# Nanobody mutations at the acylphosphatase interface

The target was acylphosphatase, a small enzyme that hydrolyses acyl phosphates, from the PVC group of bacteria. The nanobody's site ran along a helical stretch of the target and onto the neighbouring strand.

Target sequence: MNLTRQQVRVRYTGDVQGVGFRYTVRKLATPLGVTGGVENLLDGSVQMVAEATPDTLRLLLTQIHASRLGAHIADEQIAWGPAQGLAGFYYR

Starting nanobody: EVQLVESGGGLVQPGGSLRLSCAASGFSSIEHHVIGWVRRAPGKGEELVARIIVYDDDTSYADSVKGRFTISADISKNTAYLQMNSLRVEDTAVYYCARLYYDDDSGEWLPAYWGQGTLVTVSS

Co-folded model of the target and the binder:
Amino acid sequence: MNLTRQQVRVRYTGDVQGVGFRYTVRKLATPLGVTGGVENLLDGSVQMVAEATPDTLRLLLTQIHASRLGAHIADEQIAWGPAQGLAGFYYR
Amino acid sequence: EVQLVESGGGLVQPGGSLRLSCAASGFSSIEHHVIGWVRRAPGKGEELVARIIVYDDDTSYADSVKGRFTISADISKNTAYLQMNSLRVEDTAVYYCARLYYDDDSGEWLPAYWGQGTLVTVSS
């Protein structure tokens, strides 16, 4: 079990703004203890930055696609990196 | 855009076997997806025959195919598979690979995206 927190940054494209994306991601992330945030970008995409253990982050990524958001996601770009110590889970 | 490309269909006799492949291309790994096989036969609607939650290796099958079909995924090849054994004439259909999501209202797994399909014909 890898207990070291990491960061994943995901850019979701498709019909992703105005569909409750940020709200749904926050609902999924909070019970898992995931920190970070999610925001709408000016180009119509949604960006999530999430921190937790790698296994927890992989579960969150799966739950996002398994939710109704999966019907709206055309593509995603995923980048992994070291945790930066983000607190809470907010959205802008 | 992510593409799902099915292959492995063909003509086979009853009792035979086929292995279907679903190659995913684009930006994301299938590890984060729910993948399913949906079939369409003439005069019958769509049937979700198998589903895998790839991260958990959690599989589910329609009653019509339990014990005969096995869904699997190889993350390193970004490919899902459907092993079809003990094929019957009623398994004849176009088989589509799909990315699925769960619809809480209906309680069903529904396709978000489909491939173009591969034809399986089971005939003497």

All structures and effects on binding were computed, not measured. Each step mutated the template, meaning the best design so far, and only an improvement replaced it. Residues are numbered sequentially along each chain, not by an antibody scheme.

## CDR1 and the charged residues of CDR3

Step 1 made S28K in CDR1, where the serine rested against target Glu76. Scoring placed it about level with the template in predicted affinity. The lysine found no lasting partner, which suggested that the serine's contact contributed little.

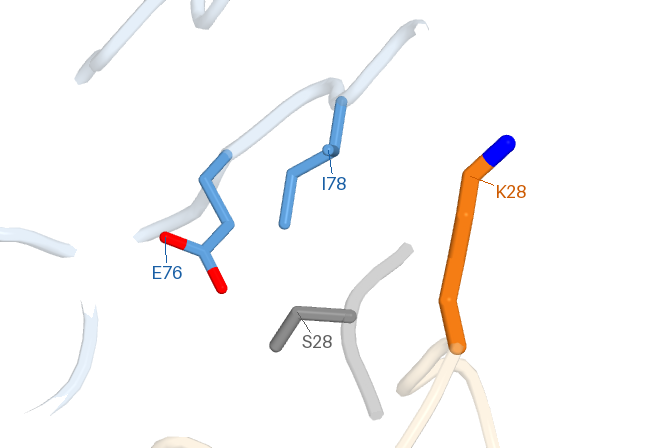
S28K near target Glu76 and Ile78, with the old side chain in gray, the new one in orange and target residues in blue. Throughout, dashed lines are the polar contacts of just the one model drawn; the description keeps to bonds found in a majority of the models.

Step 2, D103Q, changed a CDR3 aspartate that formed a salt bridge with target Arg68. The variant showed a large loss in predicted affinity and could not be placed reliably on the target. Glutamine can hydrogen-bond but carries no charge, so weaker attraction to the arginine was a possible cause.

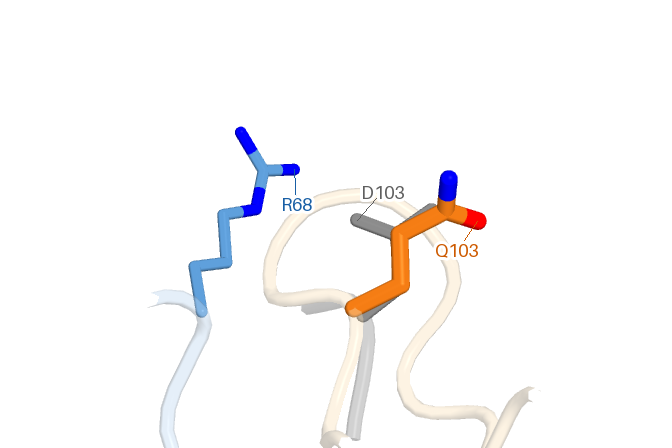
D103Q overlaid on the template's pose, beside target Arg68.

Step 3, H32Q, replaced a CDR1 histidine lying against target Leu61. Predicted affinity went sharply down, and the binding geometry became uncertain. A flexible amide may have been a poor substitute for a flat ring against the helix.

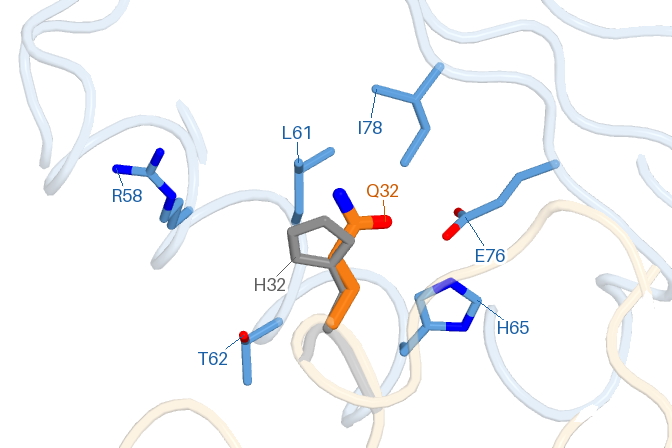
H32Q overlaid on the template's pose, with target Leu61, His65 and Glu76 among its neighbours.

Step 4, D105Q, neutralised the other CDR3 aspartate paired with target Arg68. Scoring put its predicted binding far below the template's. No dependable structure emerged, leaving it unclear whether removing the aspartate or introducing the glutamine was responsible.

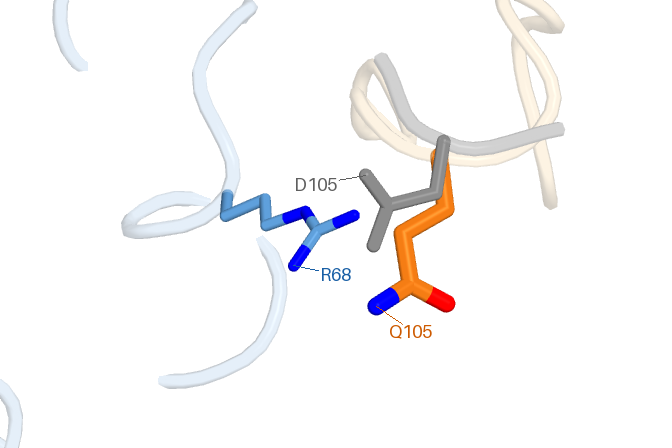
D105Q overlaid on the template's pose, beside target Arg68.

Step 5 combined R99W and D105Y in CDR3. Binder Arg99 had hydrogen-bonded to the backbone of target Ile73, while binder Asp105 paired with target Arg68. The variant suffered a large predicted loss and had no trustworthy placement. Two bulky rings may have disturbed the loop, but their effects could not be separated.

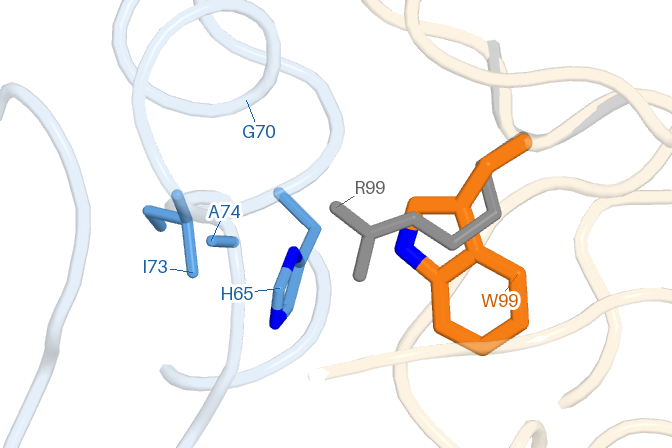
R99W overlaid on the template's pose, near target His65, Gly70, Ile73 and Ala74.

Step 6, R99G, removed the side chain that reached the backbone of target Ile73. Computed affinity went down, and the complex was again poorly defined. Glycine offers no side-chain hydrogen bond and may also have loosened CDR3.

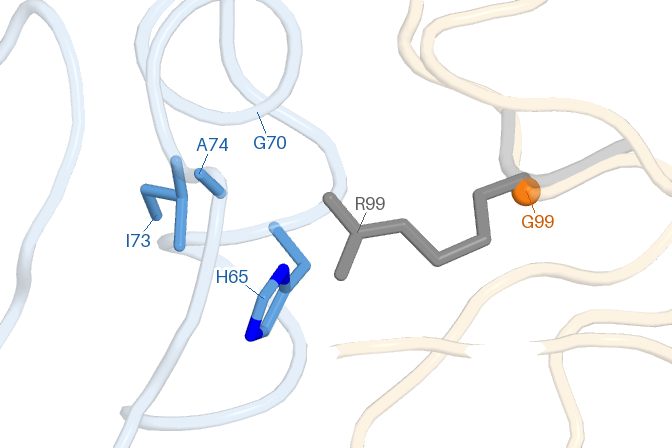
R99G near target His65, Gly70, Ile73 and Ala74.

## The target strand and the adjoining helical stretch

Step 7, F27Y, added a hydroxyl to a CDR1 ring that lay against target Asp75 and Gln77. Scoring placed it above the template in predicted affinity, and it was carried forward. The tyrosine touched target Gln77, while binder Arg99 gained contact with target His65. No hydrogen bond from the hydroxyl appeared, so the contacts did not clearly explain the gain.

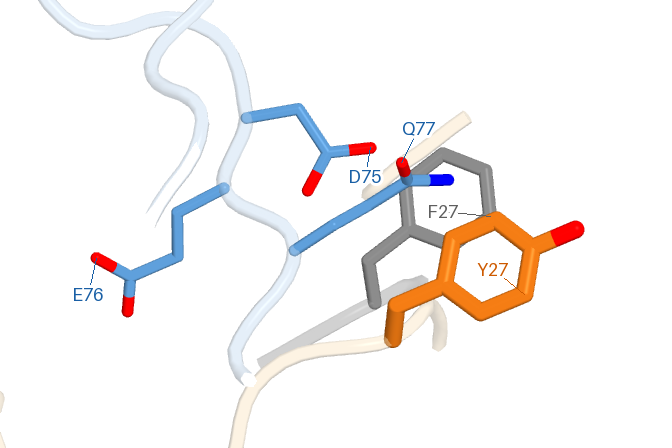
F27Y beside target Asp75, Glu76 and Gln77.

Step 8, R99L, replaced the arginine that now touched target His65 as well as bonding to the Ile73 backbone. The variant lost predicted affinity. Leucine made no persistent contact, and the interface shifted: binder Val2 and Tyr113 gained bonds to the target backbone, while contacts with target Thr62, Asp75 and Glu76 were lost. Leucine probably lacked the necessary reach and hydrogen-bond donors.

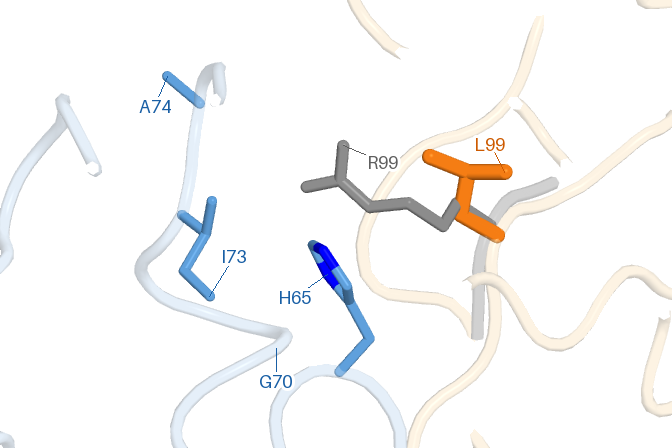
R99L near target His65, Gly70, Ile73 and Ala74.

Step 9 paired D105G with Y113W in CDR3. The aspartate formed a salt bridge with target Arg68, and the tyrosine had no stable contact in this template. Predicted affinity went up, and both mutations were kept.

The glycine made no lasting contact, but the tryptophan lay along target Ala71, His72, Ile73 and Ala74 and hydrogen-bonded to the backbone of Gly70 and Ile73. Binder Arg99 added a bond to the backbone of target Ala74 while leaving His65, and binder Ala112 met target Ala71. The broad indole plausibly suited this exposed backbone, although the step did not isolate it. The salt bridge from binder position 105 was evidently dispensable here.

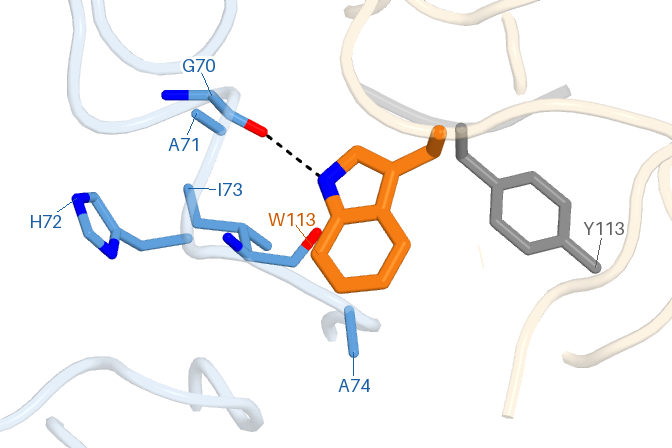
Y113W alongside target Gly70 through Ala74.

Step 10, R99M, changed the arginine now bonded to the backbone of target Ile73 and Ala74. Scoring left it far below the template in predicted binding, without a reliable structure. Methionine is long but its side chain cannot donate hydrogen bonds, which pointed to the guanidinium group as the feature every replacement had lacked.

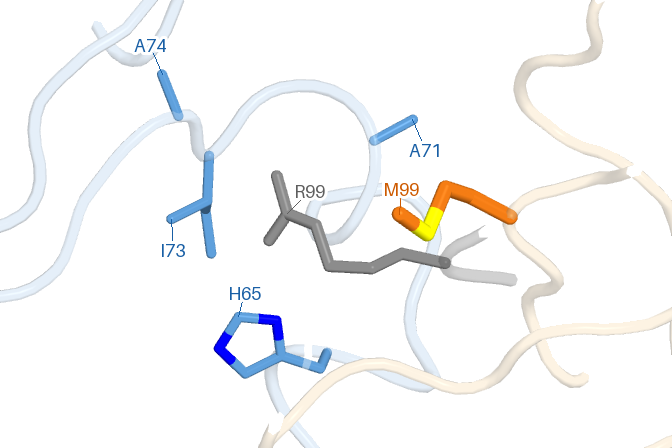
R99M near target His65, Ala71, Ile73 and Ala74.

Step 11 combined S28H in CDR1 with Y55E in CDR2. The serine hydrogen-bonded to target Asp75 and touched Glu76; the tyrosine covered target Arg58, Leu59 and Thr62 and bonded to the backbone of target Asp55. The variant showed a large predicted loss, and its placement was uncertain. Trading a ring on the helix for a carboxylate may have been costly, though the histidine could also have contributed.

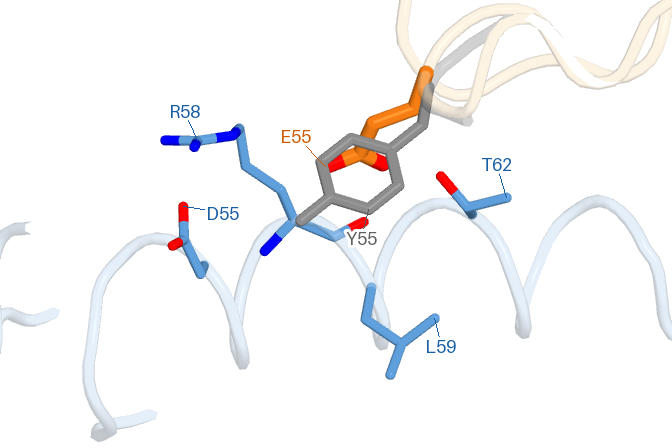
Y55E overlaid on the template's pose, near target Asp55, Arg58, Leu59 and Thr62.

Step 12, W113S, removed the indole spanning target Gly70 to Ala74. Modelled affinity fell. Serine held no lasting contact, and the links from binder Arg99 to target Ala74 and from binder Ala112 to target Ala71 disappeared. The tryptophan thus seemed both to cover the target and to position its neighbours.

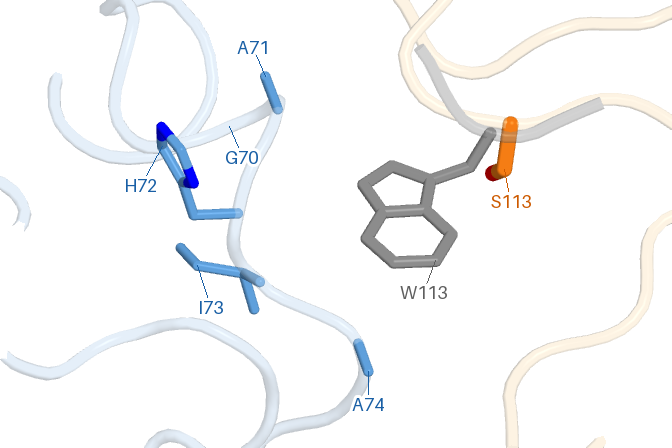
W113S alongside target Gly70 through Ala74.

## The helix face and the interface rim

Step 13, V34I, enlarged a CDR1 valine touching target Ala66. Scoring placed its predicted affinity above the template's, and it became the new template. Isoleucine reached both His65 and Ala66 on the target, so its extra carbon probably filled a small gap. Binder Asp103 also regained its salt bridge with target Arg68, which had lapsed in the preceding template.

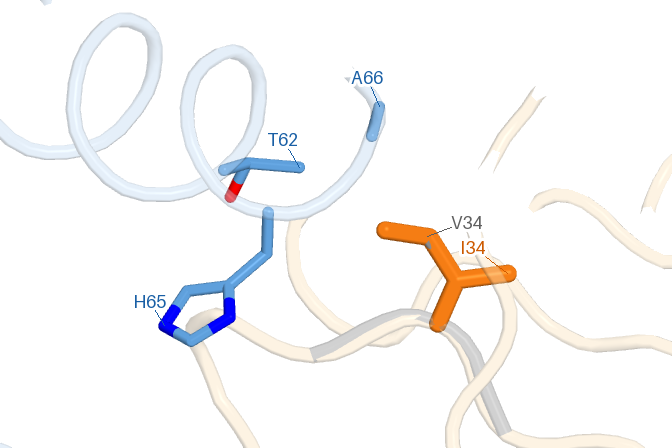
V34I near target Thr62, His65 and Ala66.

Step 14, H33L, changed a CDR1 histidine resting on target His65. The variant showed a loss in computed affinity. Leucine kept that contact, but binder Tyr27 lost its hold on the strand, which by then involved both Asp75 and Gln77 of the target. The histidine may have helped to maintain the shape of CDR1.

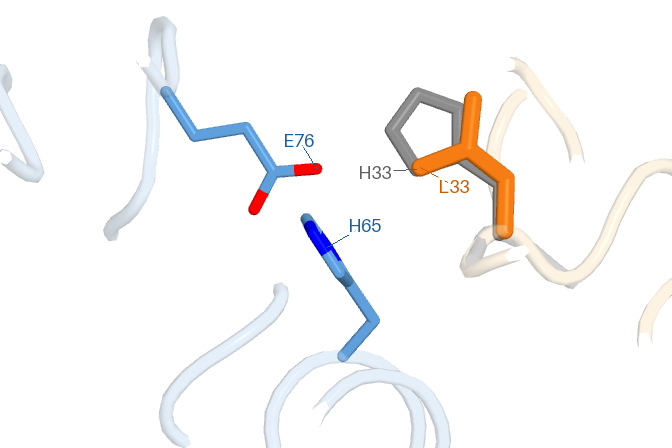
H33L near target His65 and Glu76.

Step 15 made H33L together with Y55F, altering the histidine on target His65 and the tyrosine bonded to the backbone of target Asp55. Predicted affinity went down. Leucine still touched target His65, while phenylalanine kept only target Arg58 and Leu59. Binder His32 and Arg99 gained hydrogen bonds, but binder Val2 and Tyr27 let go of target Asp75. As with H33L alone, a poorer fit along the strand was a plausible cause.

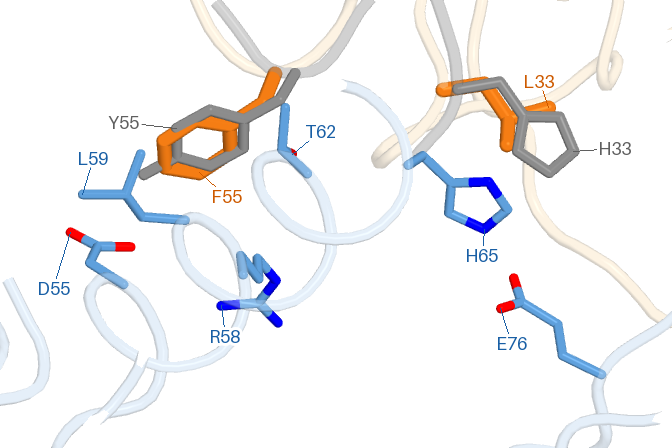
Y55F and H33L with target Asp55, Arg58, Leu59, Thr62, His65 and Glu76.

Step 16 combined I53V and Y55F in CDR2. The isoleucine only grazed target Thr62, while the tyrosine contacted target Asp55, Arg58, Leu59 and Thr62. Scoring put the pair below the template in predicted binding. Valine still grazed target Thr62, but phenylalanine lost that residue and the backbone bond. Binder Asp103 also parted from target Arg68, and binder Trp113 from target His72. Trimming both side chains may have changed how the nanobody sat.

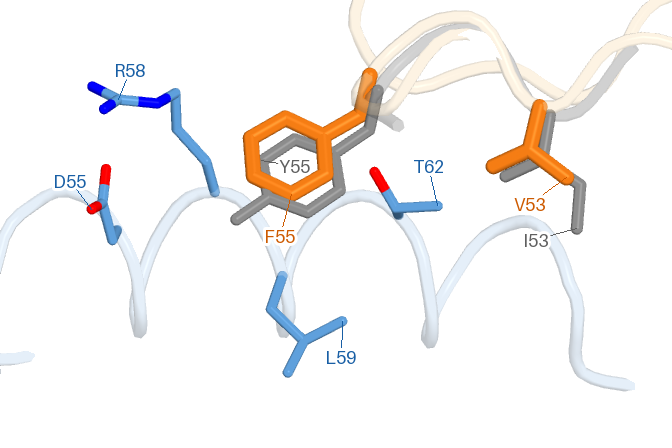
Y55F and I53V near target Asp55, Arg58, Leu59 and Thr62.

Step 17 made Y55F alone, removing the hydroxyl bonded to the backbone of target Asp55. The variant showed essentially no change in predicted affinity and was not kept. The ring still covered target Arg58, Leu59 and Thr62, suggesting that packing mattered more than the hydrogen bond.

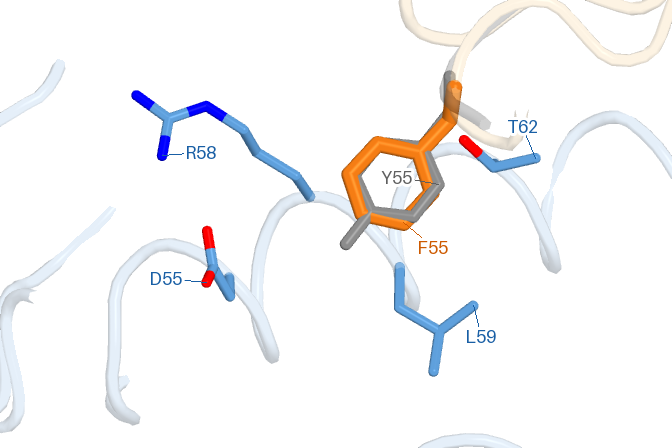
Y55F near target Asp55, Arg58, Leu59 and Thr62.

Step 18, L110K, put a charge in place of a CDR3 leucine that had no regular partner on the target. Predicted affinity stayed about flat, so the template stood. Lysine found no partner either, probably because the position lay outside the interface, and binder Tyr101 exchanged target Ser67 for Gly70.

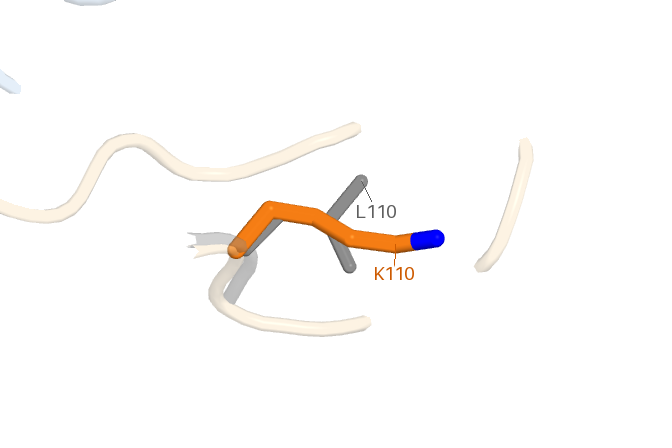
L110K, with no target residue close enough to be drawn.

Step 19 made I53V alone, shortening the side chain that brushed target Thr62. Scoring placed it about level with the template in predicted affinity, and it was not kept. Valine made the same marginal contact, while binder Ser28 traded packing against target Glu76 for a bond to its backbone. I53V and Y55F were therefore tolerated separately but not together.

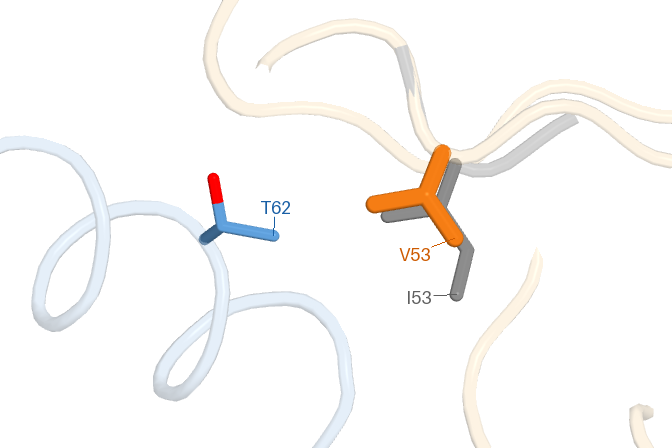
I53V beside target Thr62.

## The whole interface

The best design carried F27Y, V34I, D105G and Y113W. Its predicted binding was far better than that of the starting nanobody, and its interface was modelled with confidence.

Final nanobody: EVQLVESGGGLVQPGGSLRLSCAASGYSSIEHHIIGWVRRAPGKGEELVARIIVYDDDTSYADSVKGRFTISADISKNTAYLQMNSLRVEDTAVYYCARLYYDDGSGEWLPAWWGQGTLVTVSS

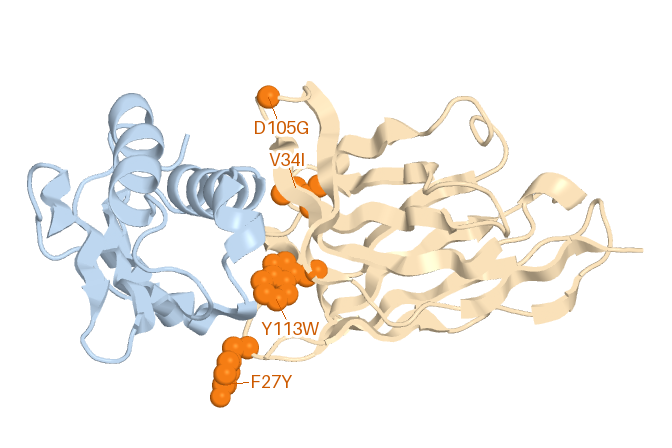
The final complex, with the target in pale blue, the binder in pale orange and side chains that differ from the start as orange spheres.

The predictions favored a binder that engaged the target backbone from Gly70 to Ala74, using arginine at position 99 for hydrogen bonds and tryptophan at 113 for both bonding and broad coverage. Against the helix, they favored histidines at binder positions 32 and 33, isoleucine at 34 and an aromatic ring at 55, with aspartate at 103 facing target Arg68. Tyrosine at binder position 27 was preferred to phenylalanine beside the strand.

Binder positions 28 and 110 accepted lysine, and 105 accepted glycine alongside Y113W, although glutamine there fared badly. The predictions argued against replacing binder Arg99 or either CDR1 histidine, shrinking binder Trp113, neutralising binder Asp103, or trimming binder positions 53 and 55 at once.